# Minibinder variants against ribonuclease P protein

The target is the ribonuclease P protein component from Spirochaetales.

Target sequence: MGTDLVRTGRFTREERIKRSADIQNLFKTGKRVGVSGAKMFVLPNNTDKNRIAFTLPRGYGNAVERNRSKRVSREAYRYFKAFLNTGYDMIFLVYPGNDSFRTRCAQFRYLCQKAGILSL

Starting binder: MEKLLKKIKKLLKEILQDLKDDVSSEGLSEFMTVVLVIQEMIQNYVKENGLSKKEEKELWRRFNKLLKKVMVDVNKIVKIFDKIEDALQ

Predicted structure:
């Protein structure tokens, strides 16, 4: 099923950062990379899988806007996840601004490349 | 300096309440994001106002004191969150 990776890779529970300590450690000690409108924190997790959290600053917008932005971020991750090196915990932080899927993908791709986790 | 610290205290209290209302990994990530933004606010304030090394150290000390008080409640919340995640395993 080669097309499943291109169409809509699912975001599963195993891809979530589950532990409070892991989230806190990622913010404290993770490699930080930035681009206009977004940041990424990256830390090896000693497994063969990637895990990711999506976050926004407090003043991003109302609940509907925040939920939409997180959905756009998840979709960008789902599009790129097959092209990432594995074994990393990630936090993808997006600031208020352009919420288009095209911009989000560009931000995500650039941050992954800069963090050194983009395959090929 | 006092206006900045009052603003920081208000932000920390508000995000703590949001975390209490949404005990999840996502809620914790948003809390930590507010802490990050506050650290950036402090760094910018130090630069824009030309604070001395002594003044900067005092500002960070006062921020860390505020954060430590909020983290008492955060730590209680994350224990509940981790127990819920254990039950879901």
């Amino acid at each position: 099923m080669g097309t499943d990776l291109v169409r809509t890779g699912r975001f599963t529970r195993e891809e979530r950062i589950k532990r409070s300590a892991d989230i806190q450690n990622l913010f404290k000690t993770g490699k930080r990379v930035g681009v206009s409108g977004a940041k990424m924190f990256v830390l090896p997790n000693n497994t063969d899988k990637n895990r990711i959290a999506f976050t926004l600053p407090r003043g991003y917008g109302n609940a509907v806007e925040r939920n939409r932005s997180k959905r756009v971020s998840r979709e960008a991750y789902r599009y790129f996840k097959a092209f990432l090196n594995t074994g990393y915990d990630m936090i993808f932080l997006v600031y208020p601004g352009n919420d288009s899927f095209r911009t989000r993908c560009a931000q995500f791709r650039y941050l992954c490349q800069k963090a050194g986790i983009l395959s090929l | 300096m006092e206006k900045l610290l009052k603003k920081i205290k208000k932000l920390l209290k508000e995000i703590l309440q949001d975390l209490k209302d949404d005990v999840s990994s996502e809620g914790l990530s948003e809390f930590m994001t507010v802490v990050l933004v506050i650290q950036e606010m402090i760094q910018n304030y130090v630069k824009e106002n030309g604070l001395s090394k002594k003044e900067e150290k005092e500002l960070w000390r006062r921020f860390n004191k505020l954060l430590k008080k909020v983290m008492v409640d955060v730590n209680k919340i994350v224990k509940i969150f981790d127990k819920i995640e254990d039950a879901l395993q």

All structures here, and all verdicts on whether binding rises, falls or holds, are computed rather than measured.

## Target Arg58 and the binder's helix 2

The first variant combines Asp18→Lys in binder helix 1 with Val34→Arg in helix 2. In the starting design, which is the initial template, Asp18 forms a salt bridge with target Arg58 and Val34 only grazes that arginine. Predicted binding is weaker, and the template stays as it is. No reliable bound arrangement emerges, but placing two positive side chains near Arg58 probably turns attraction into repulsion.

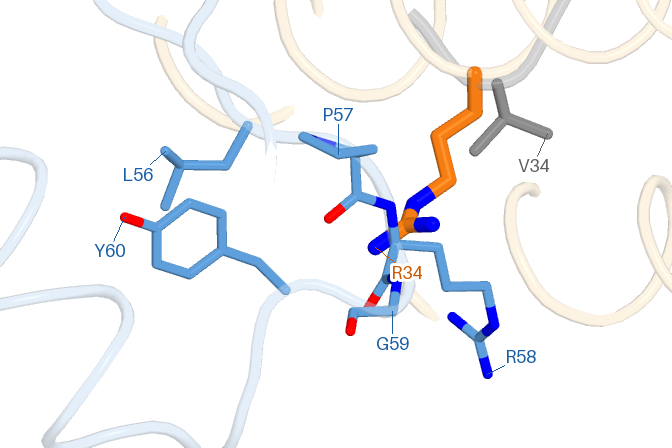
Val34→Arg, laid onto the template's pose, with the old side chain in gray, the new one in orange and target Leu56, Pro57, Arg58, Gly59 and Tyr60 in blue. Throughout, dashed lines are the polar contacts of just the one model drawn; some don't hold up in repeat predictions, and the text doesn't count them.

Leu11→Gly in helix 1 comes with Met32→Ala in helix 2. Leu11 makes glancing contact with target Arg58, while Met32 rests against target Gln24 and Phe27. The pair weakens predicted binding, and the binder cannot be placed with confidence. Alanine may be too short to cover Phe27, and glycine may loosen helix 1.

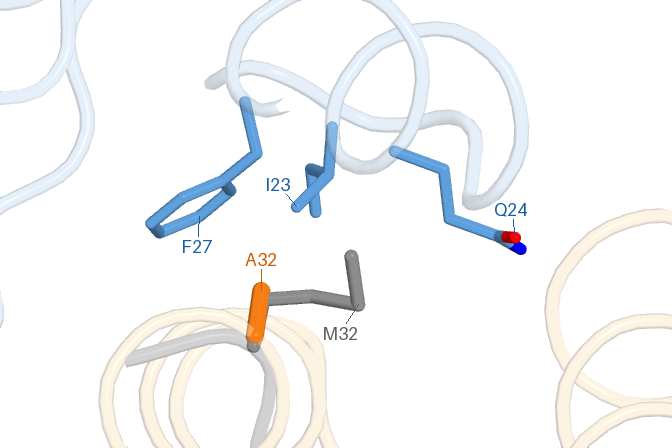
Met32→Ala, superimposed on the template's pose, beside target Ile23, Gln24 and Phe27.

The next variant carries Asp18→Leu, Glu26→Asp and Leu36→Gly. Asp18 pairs with target Arg58; on helix 2, Glu26 forms a salt bridge with target Lys70 and Leu36 lies against target Phe41. Binding is predicted to be weaker. There is no dependable pose to inspect, so the lost charge, the shorter reach of aspartate and the removal of a hydrophobic side chain all remain possible causes.

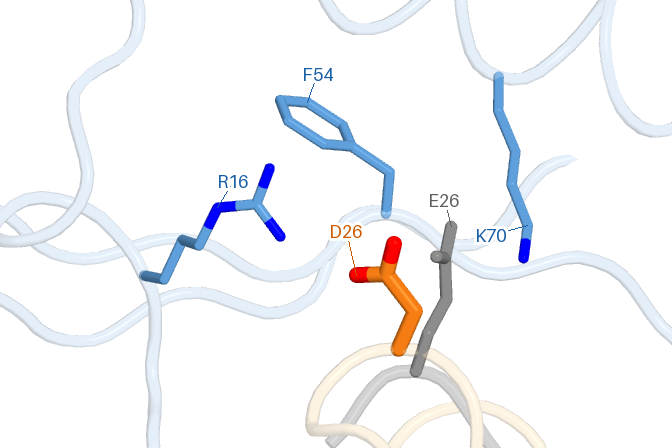
Glu26→Asp near target Arg16, Phe54 and Lys70.

Asp18→Thr is paired with Met71→Phe, replacing the partner of target Arg58 and a helix 3 residue that just brushes target Gln24. This variant has weaker predicted binding than the template, and its placement is uncertain. Threonine cannot supply the negative charge of aspartate, which may matter, although the bulky phenylalanine could also be responsible.

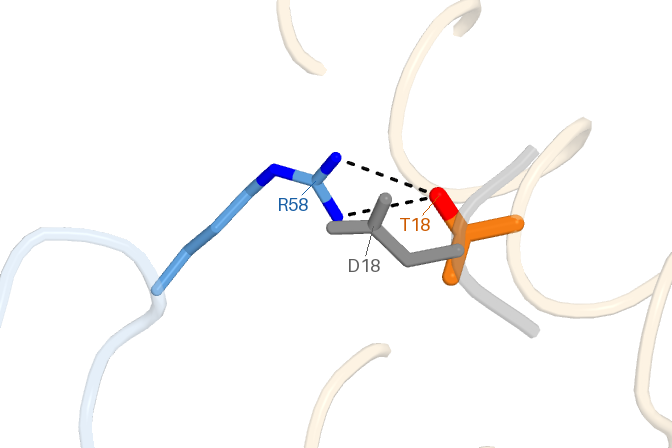
Asp18→Thr beside target Arg58.

## The acidic residues of binder helices 1 and 3

Asp82→Tyr alone changes a helix 3 residue that hydrogen-bonds to both the backbone and the side chain of target Ser20. Predicted binding weakens, with no well-defined complex. A small carboxylate is well suited to accepting bonds from a backbone amide and a neighbouring hydroxyl, and a large aromatic ring probably cannot reproduce that geometry.

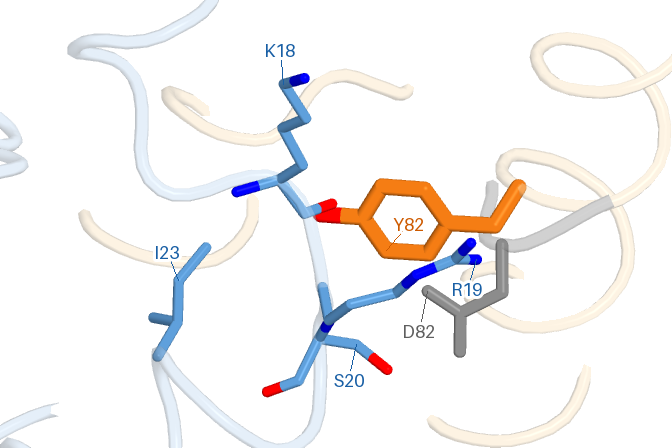
Asp82→Tyr, laid onto the template's pose, with target Lys18, Arg19, Ser20 and Ile23.

One turn along the helix, Glu85→Phe replaces a residue that forms a salt bridge with target Arg13 and leans on target Lys18. The result is weaker predicted binding. The new contacts cannot be read reliably, but this basic patch likely prefers an acid to an uncharged ring.

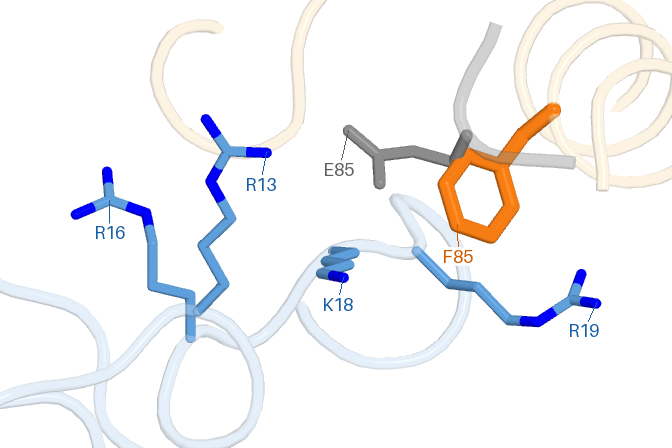
Glu85→Phe among target Arg13, Arg16, Lys18 and Arg19.

Glu14→Arg in helix 1 and Asp86→Ser in helix 3 alter the salt-bridge partners of target Arg58 and Arg19, respectively. Together they make predicted binding weaker, so the starting design is still the template. No convincing pose is found. Losing negative charge opposite a basic surface is a plausible cause, though the share of each substitution is unknown.

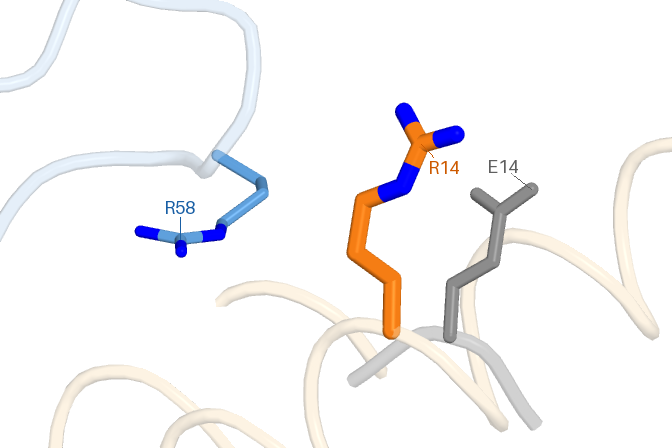
Glu14→Arg next to target Arg58.

## Binder helix 2 against the target's strands and loops

Val34→Asn puts a polar amide where valine makes only marginal contact with target Arg58. Predicted binding is much stronger, and this variant becomes the template. Asn34 settles against target Pro57 and Arg58 and hydrogen-bonds to the Arg58 backbone. The likely reason is that asparagine, with little added bulk, satisfies an exposed backbone group of the loop that valine cannot bond to.

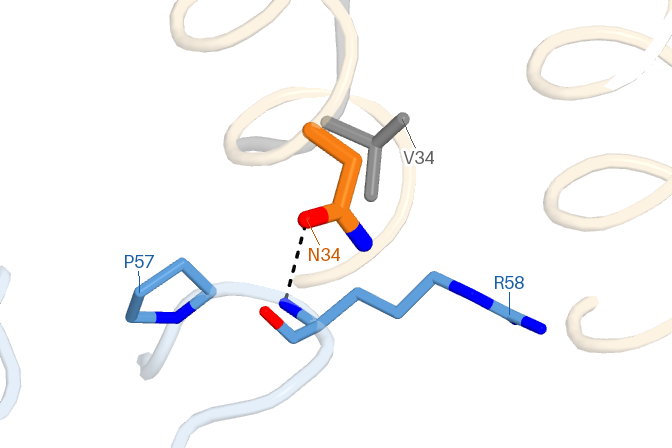
Val34→Asn with target Pro57 and Arg58.

Met32→His changes the side chain that covers target Gln24 and Phe27. Relative to the new template, predicted binding is weaker. His32 touches the same residues and binder Phe81 gains contact with target Lys18, but the backbone of binder Ser29 loses its hydrogen bond to target Thr55. Flexible, nonpolar methionine probably fits this surface better than a rigid, polar ring, or the short alanine tried earlier.

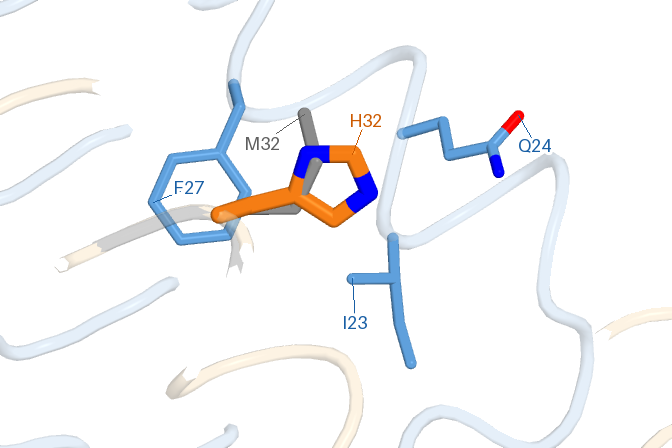
Met32→His facing target Ile23, Gln24 and Phe27.

Glu26→Gln and Leu36→His are made together, at the salt bridge to target Lys70 and the contact with target Phe41. Predicted binding strengthens, and both substitutions enter the template. Gln26 exchanges the salt bridge for a hydrogen bond to the backbone of target Phe54. His36 keeps the Phe41 contact while also touching and hydrogen-bonding to target Lys39.

Nearby, binder Glu30 and Thr33 now lie against target Thr55, binder Val37 takes over from Thr33 at target Pro57, and binder Ser29 loses its backbone bond to Thr55. The new hydrogen bonds may seat helix 2 better on the strands, but neither substitution can be credited alone.

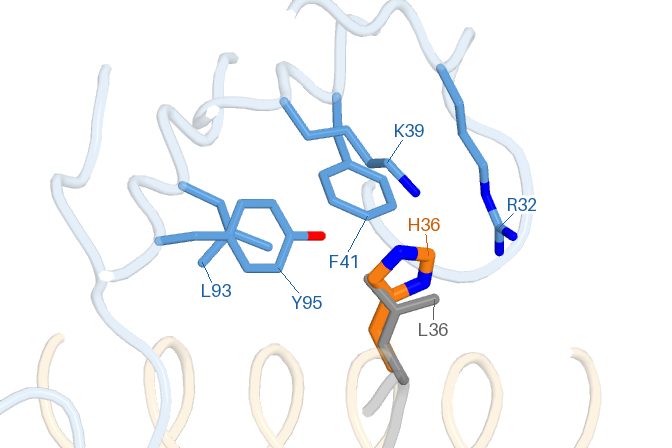
Leu36→His with target Arg32, Lys39, Phe41, Leu93 and Tyr95.

Ile15→Arg, Ser29→Ile and Val78→Ala make a change in each helix. Ile15 skims target Arg58, Ser29 scarcely reaches target Ile23, Phe27, Ala53, Thr55 and Ile91, and Val78 sits against target Ser20. The combination gives stronger predicted binding and is carried forward as the template.

Ile29 now fits against Ile23, Phe27, Ala53 and Thr55. Arg15 lies along Arg58 despite their like charges, and Ala78 retains little contact with Ser20. Binder Glu85 gains a salt bridge to target Lys18, while binder Glu14 loses its bridge to Arg58 and binder Ser25 its bond to the backbone of target Ile17. Filling the largely hydrophobic patch with isoleucine plausibly outweighs these losses, although that substitution is not tested alone.

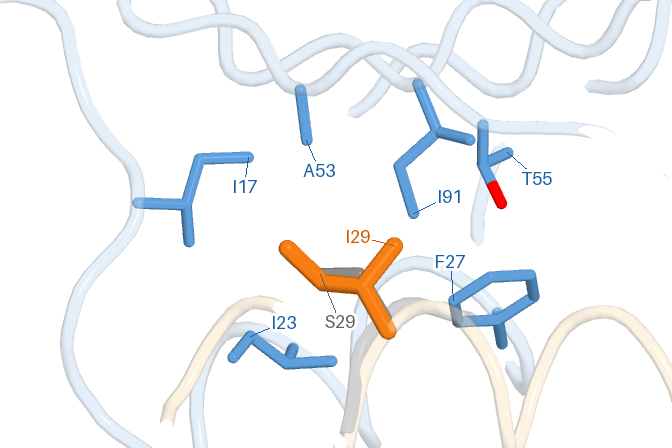
Ser29→Ile amid target Ile17, Ile23, Phe27, Ala53, Thr55 and Ile91.

## The central patch and its polar rim

Leu28→Arg and Asn34→Leu both fall on helix 2. Leu28 contacts target Ser20 and Ile23, and Asn34 bonds to the backbone of target Arg58. Predicted binding becomes much weaker. Arg28 hydrogen-bonds to Ser20 and the backbone of target Lys18 but leaves Ile23, and Leu34 makes no lasting contact. Among other shifts, binder Arg15 no longer lies along Arg58 and binder Thr33 parts from target Leu93. Given the earlier effect of Asn34 alone, losing its hydrogen bond is probably a major cause, though Arg28 may contribute.

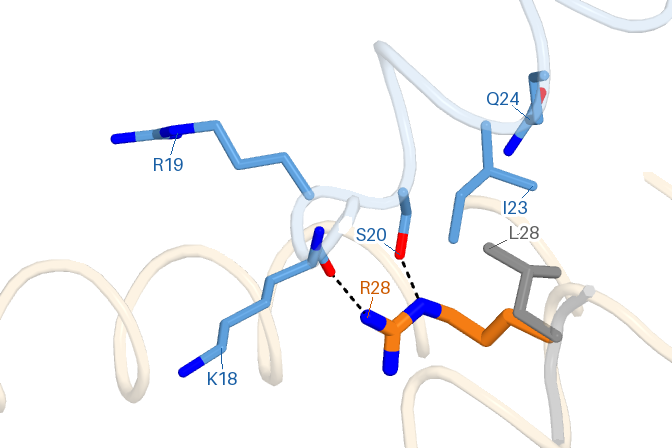
Leu28→Arg near target Lys18, Arg19, Ser20, Ile23 and Gln24.

Another variant combines Glu40→Leu, Asp82→Lys and Glu85→Arg. Glu40, on helix 2, pairs with target Lys39 and hydrogen-bonds to target Tyr95; Asp82 bonds to target Arg19 and Ser20; Glu85 bridges to target Arg13 and Lys18. Binding is predicted to be far weaker than the template's. Leu40 hardly reaches the former partners, Lys82 and Arg85 hold no stable contacts, and binder Asp86 loses its salt bridge to Arg19. The charge reversals probably make this basic stretch repel the end of helix 3.

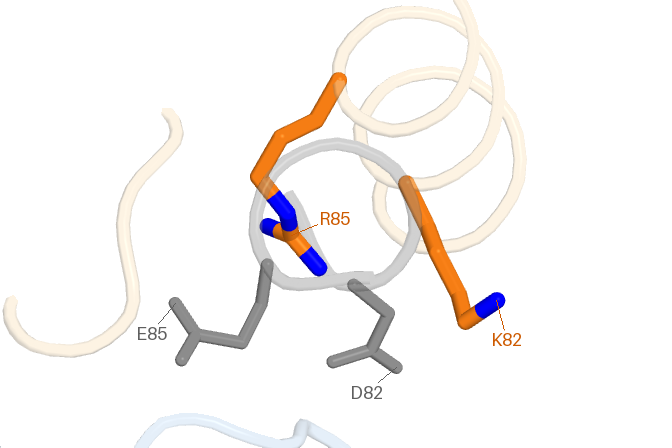
Glu85→Arg and Asp82→Lys, with the template laid onto the variant's pose and no target residue near enough to draw.

Leu28→Asp, Ile29→Met and Glu85→Phe come next. Leu28 rests on target Ser20 and Ile23, Ile29 fills the patch around target Phe27 and Ala53, and Glu85 pairs with target Arg13 and Lys18. Much weaker predicted binding follows. Met29 reaches the same residues as isoleucine, Asp28 gives up Ile23 and hydrogen-bonds to target Gln24, and Phe85 touches Lys18 with no salt bridges. The bonds from binder Gln26 to target Phe54 and from binder Asn75 to Gln24 also disappear. Glu85→Phe, already unfavorable alone, likely explains part of the loss, and a charge beside the hydrophobic patch may add to it.

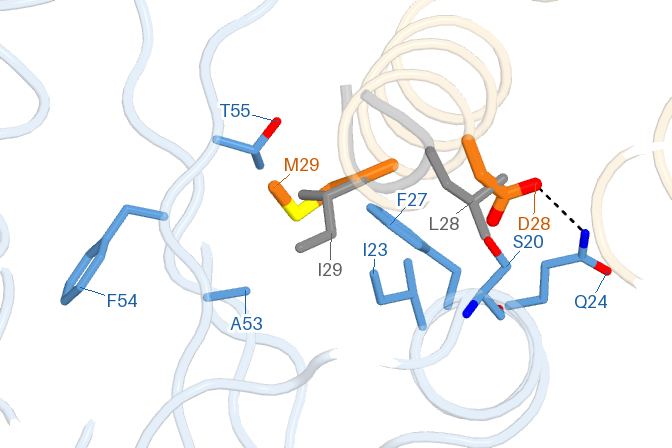
Ile29→Met and Leu28→Asp with target Ser20, Ile23, Gln24, Phe27, Ala53 and Thr55.

Asp18→Asn, Glu40→Lys and Met71→Ala replace, in turn, the partner of target Arg58, the partner of target Lys39 and Tyr95, and a faint contact with target Gln24. Predicted binding comes out weaker. Asn18 and Ala71 make no consistent contact, and Lys40 puts a positive charge close to Lys39. Binder Leu11 gains contact with Arg58, while binder Asn75 loses its bond to Gln24. The missing salt bridges and the added repulsion are the likeliest explanation.

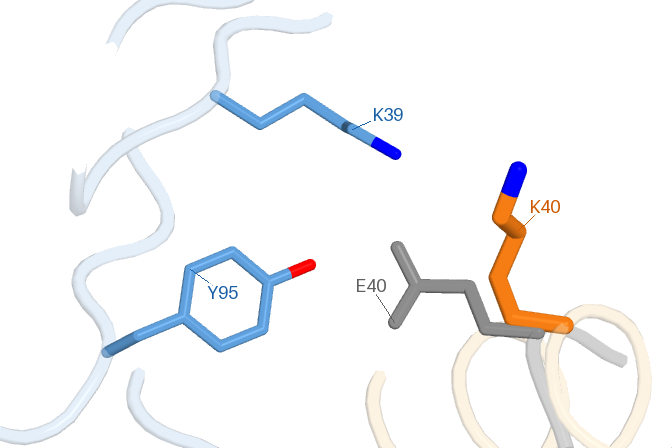
Glu40→Lys beside target Lys39 and Tyr95.

Ile29→Tyr puts an aromatic side chain where isoleucine meets target Ile23, Phe27, Ala53 and Thr55. The substitution weakens predicted binding. Tyr29 extends to target Ile17 and Ile91 and hydrogen-bonds to the Ile17 backbone, but leaves Phe27 to binder Thr33. Binder Ser25 and Glu85 lose contact with target Lys18 and Arg19, respectively. Tyrosine's own contacts do not explain the result; its bulk may disturb the fit along the adjacent loop.

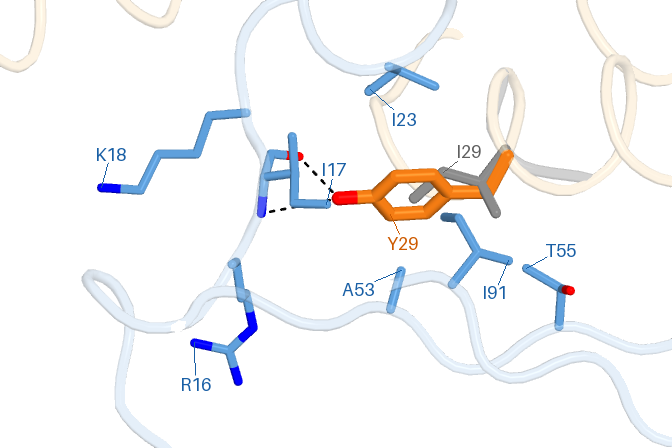
Ile29→Tyr among target Ile17, Lys18, Ile23, Ala53, Thr55 and Ile91.

## The whole interface

The best design of the series carries Ile15→Arg, Glu26→Gln, Ser29→Ile, Val34→Asn, Leu36→His and Val78→Ala. Its predicted binding is much stronger than that of the starting design, and its interface is modelled with confidence.

Best design: MEKLLKKIKKLLKERLQDLKDDVSSQGLIEFMTNVHVIQEMIQNYVKENGLSKKEEKELWRRFNKLLKKVMVDVNKIAKIFDKIEDALQ

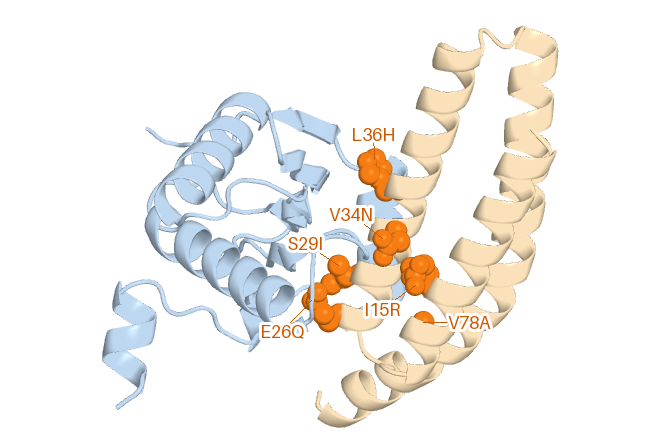
The whole complex, with the target in pale blue, the binder in pale orange and side chains that differ from the start as orange spheres.

The predictions favor a nonpolar center on binder helix 2, with Leu28, Ile29 and Met32 covering the surface around target Ile23 and Phe27. Beside it they favor neutral hydrogen-bonding side chains. Asn34, reaching the backbone of target Arg58, has the clearest support. Gln26 at target Phe54 and His36 at target Lys39 are supported as a pair.

Around the rim, the predictions favor acids: Asp82 at target Ser20 and Glu85 at target Arg13 and Lys18, each backed by a single substitution. Combined substitutions also point to keeping Asp18, Glu40 and Asp86 opposite target Arg58, Lys39 and Arg19.

The changes to avoid are aromatic rings at binder positions 29, 32, 82 and 85, a hydrophobic side chain at 34, and the removal or reversal of those rim acids. Added positive charge generally accompanies weaker predicted binding on this basic surface, and Arg15, the exception, is never assessed alone.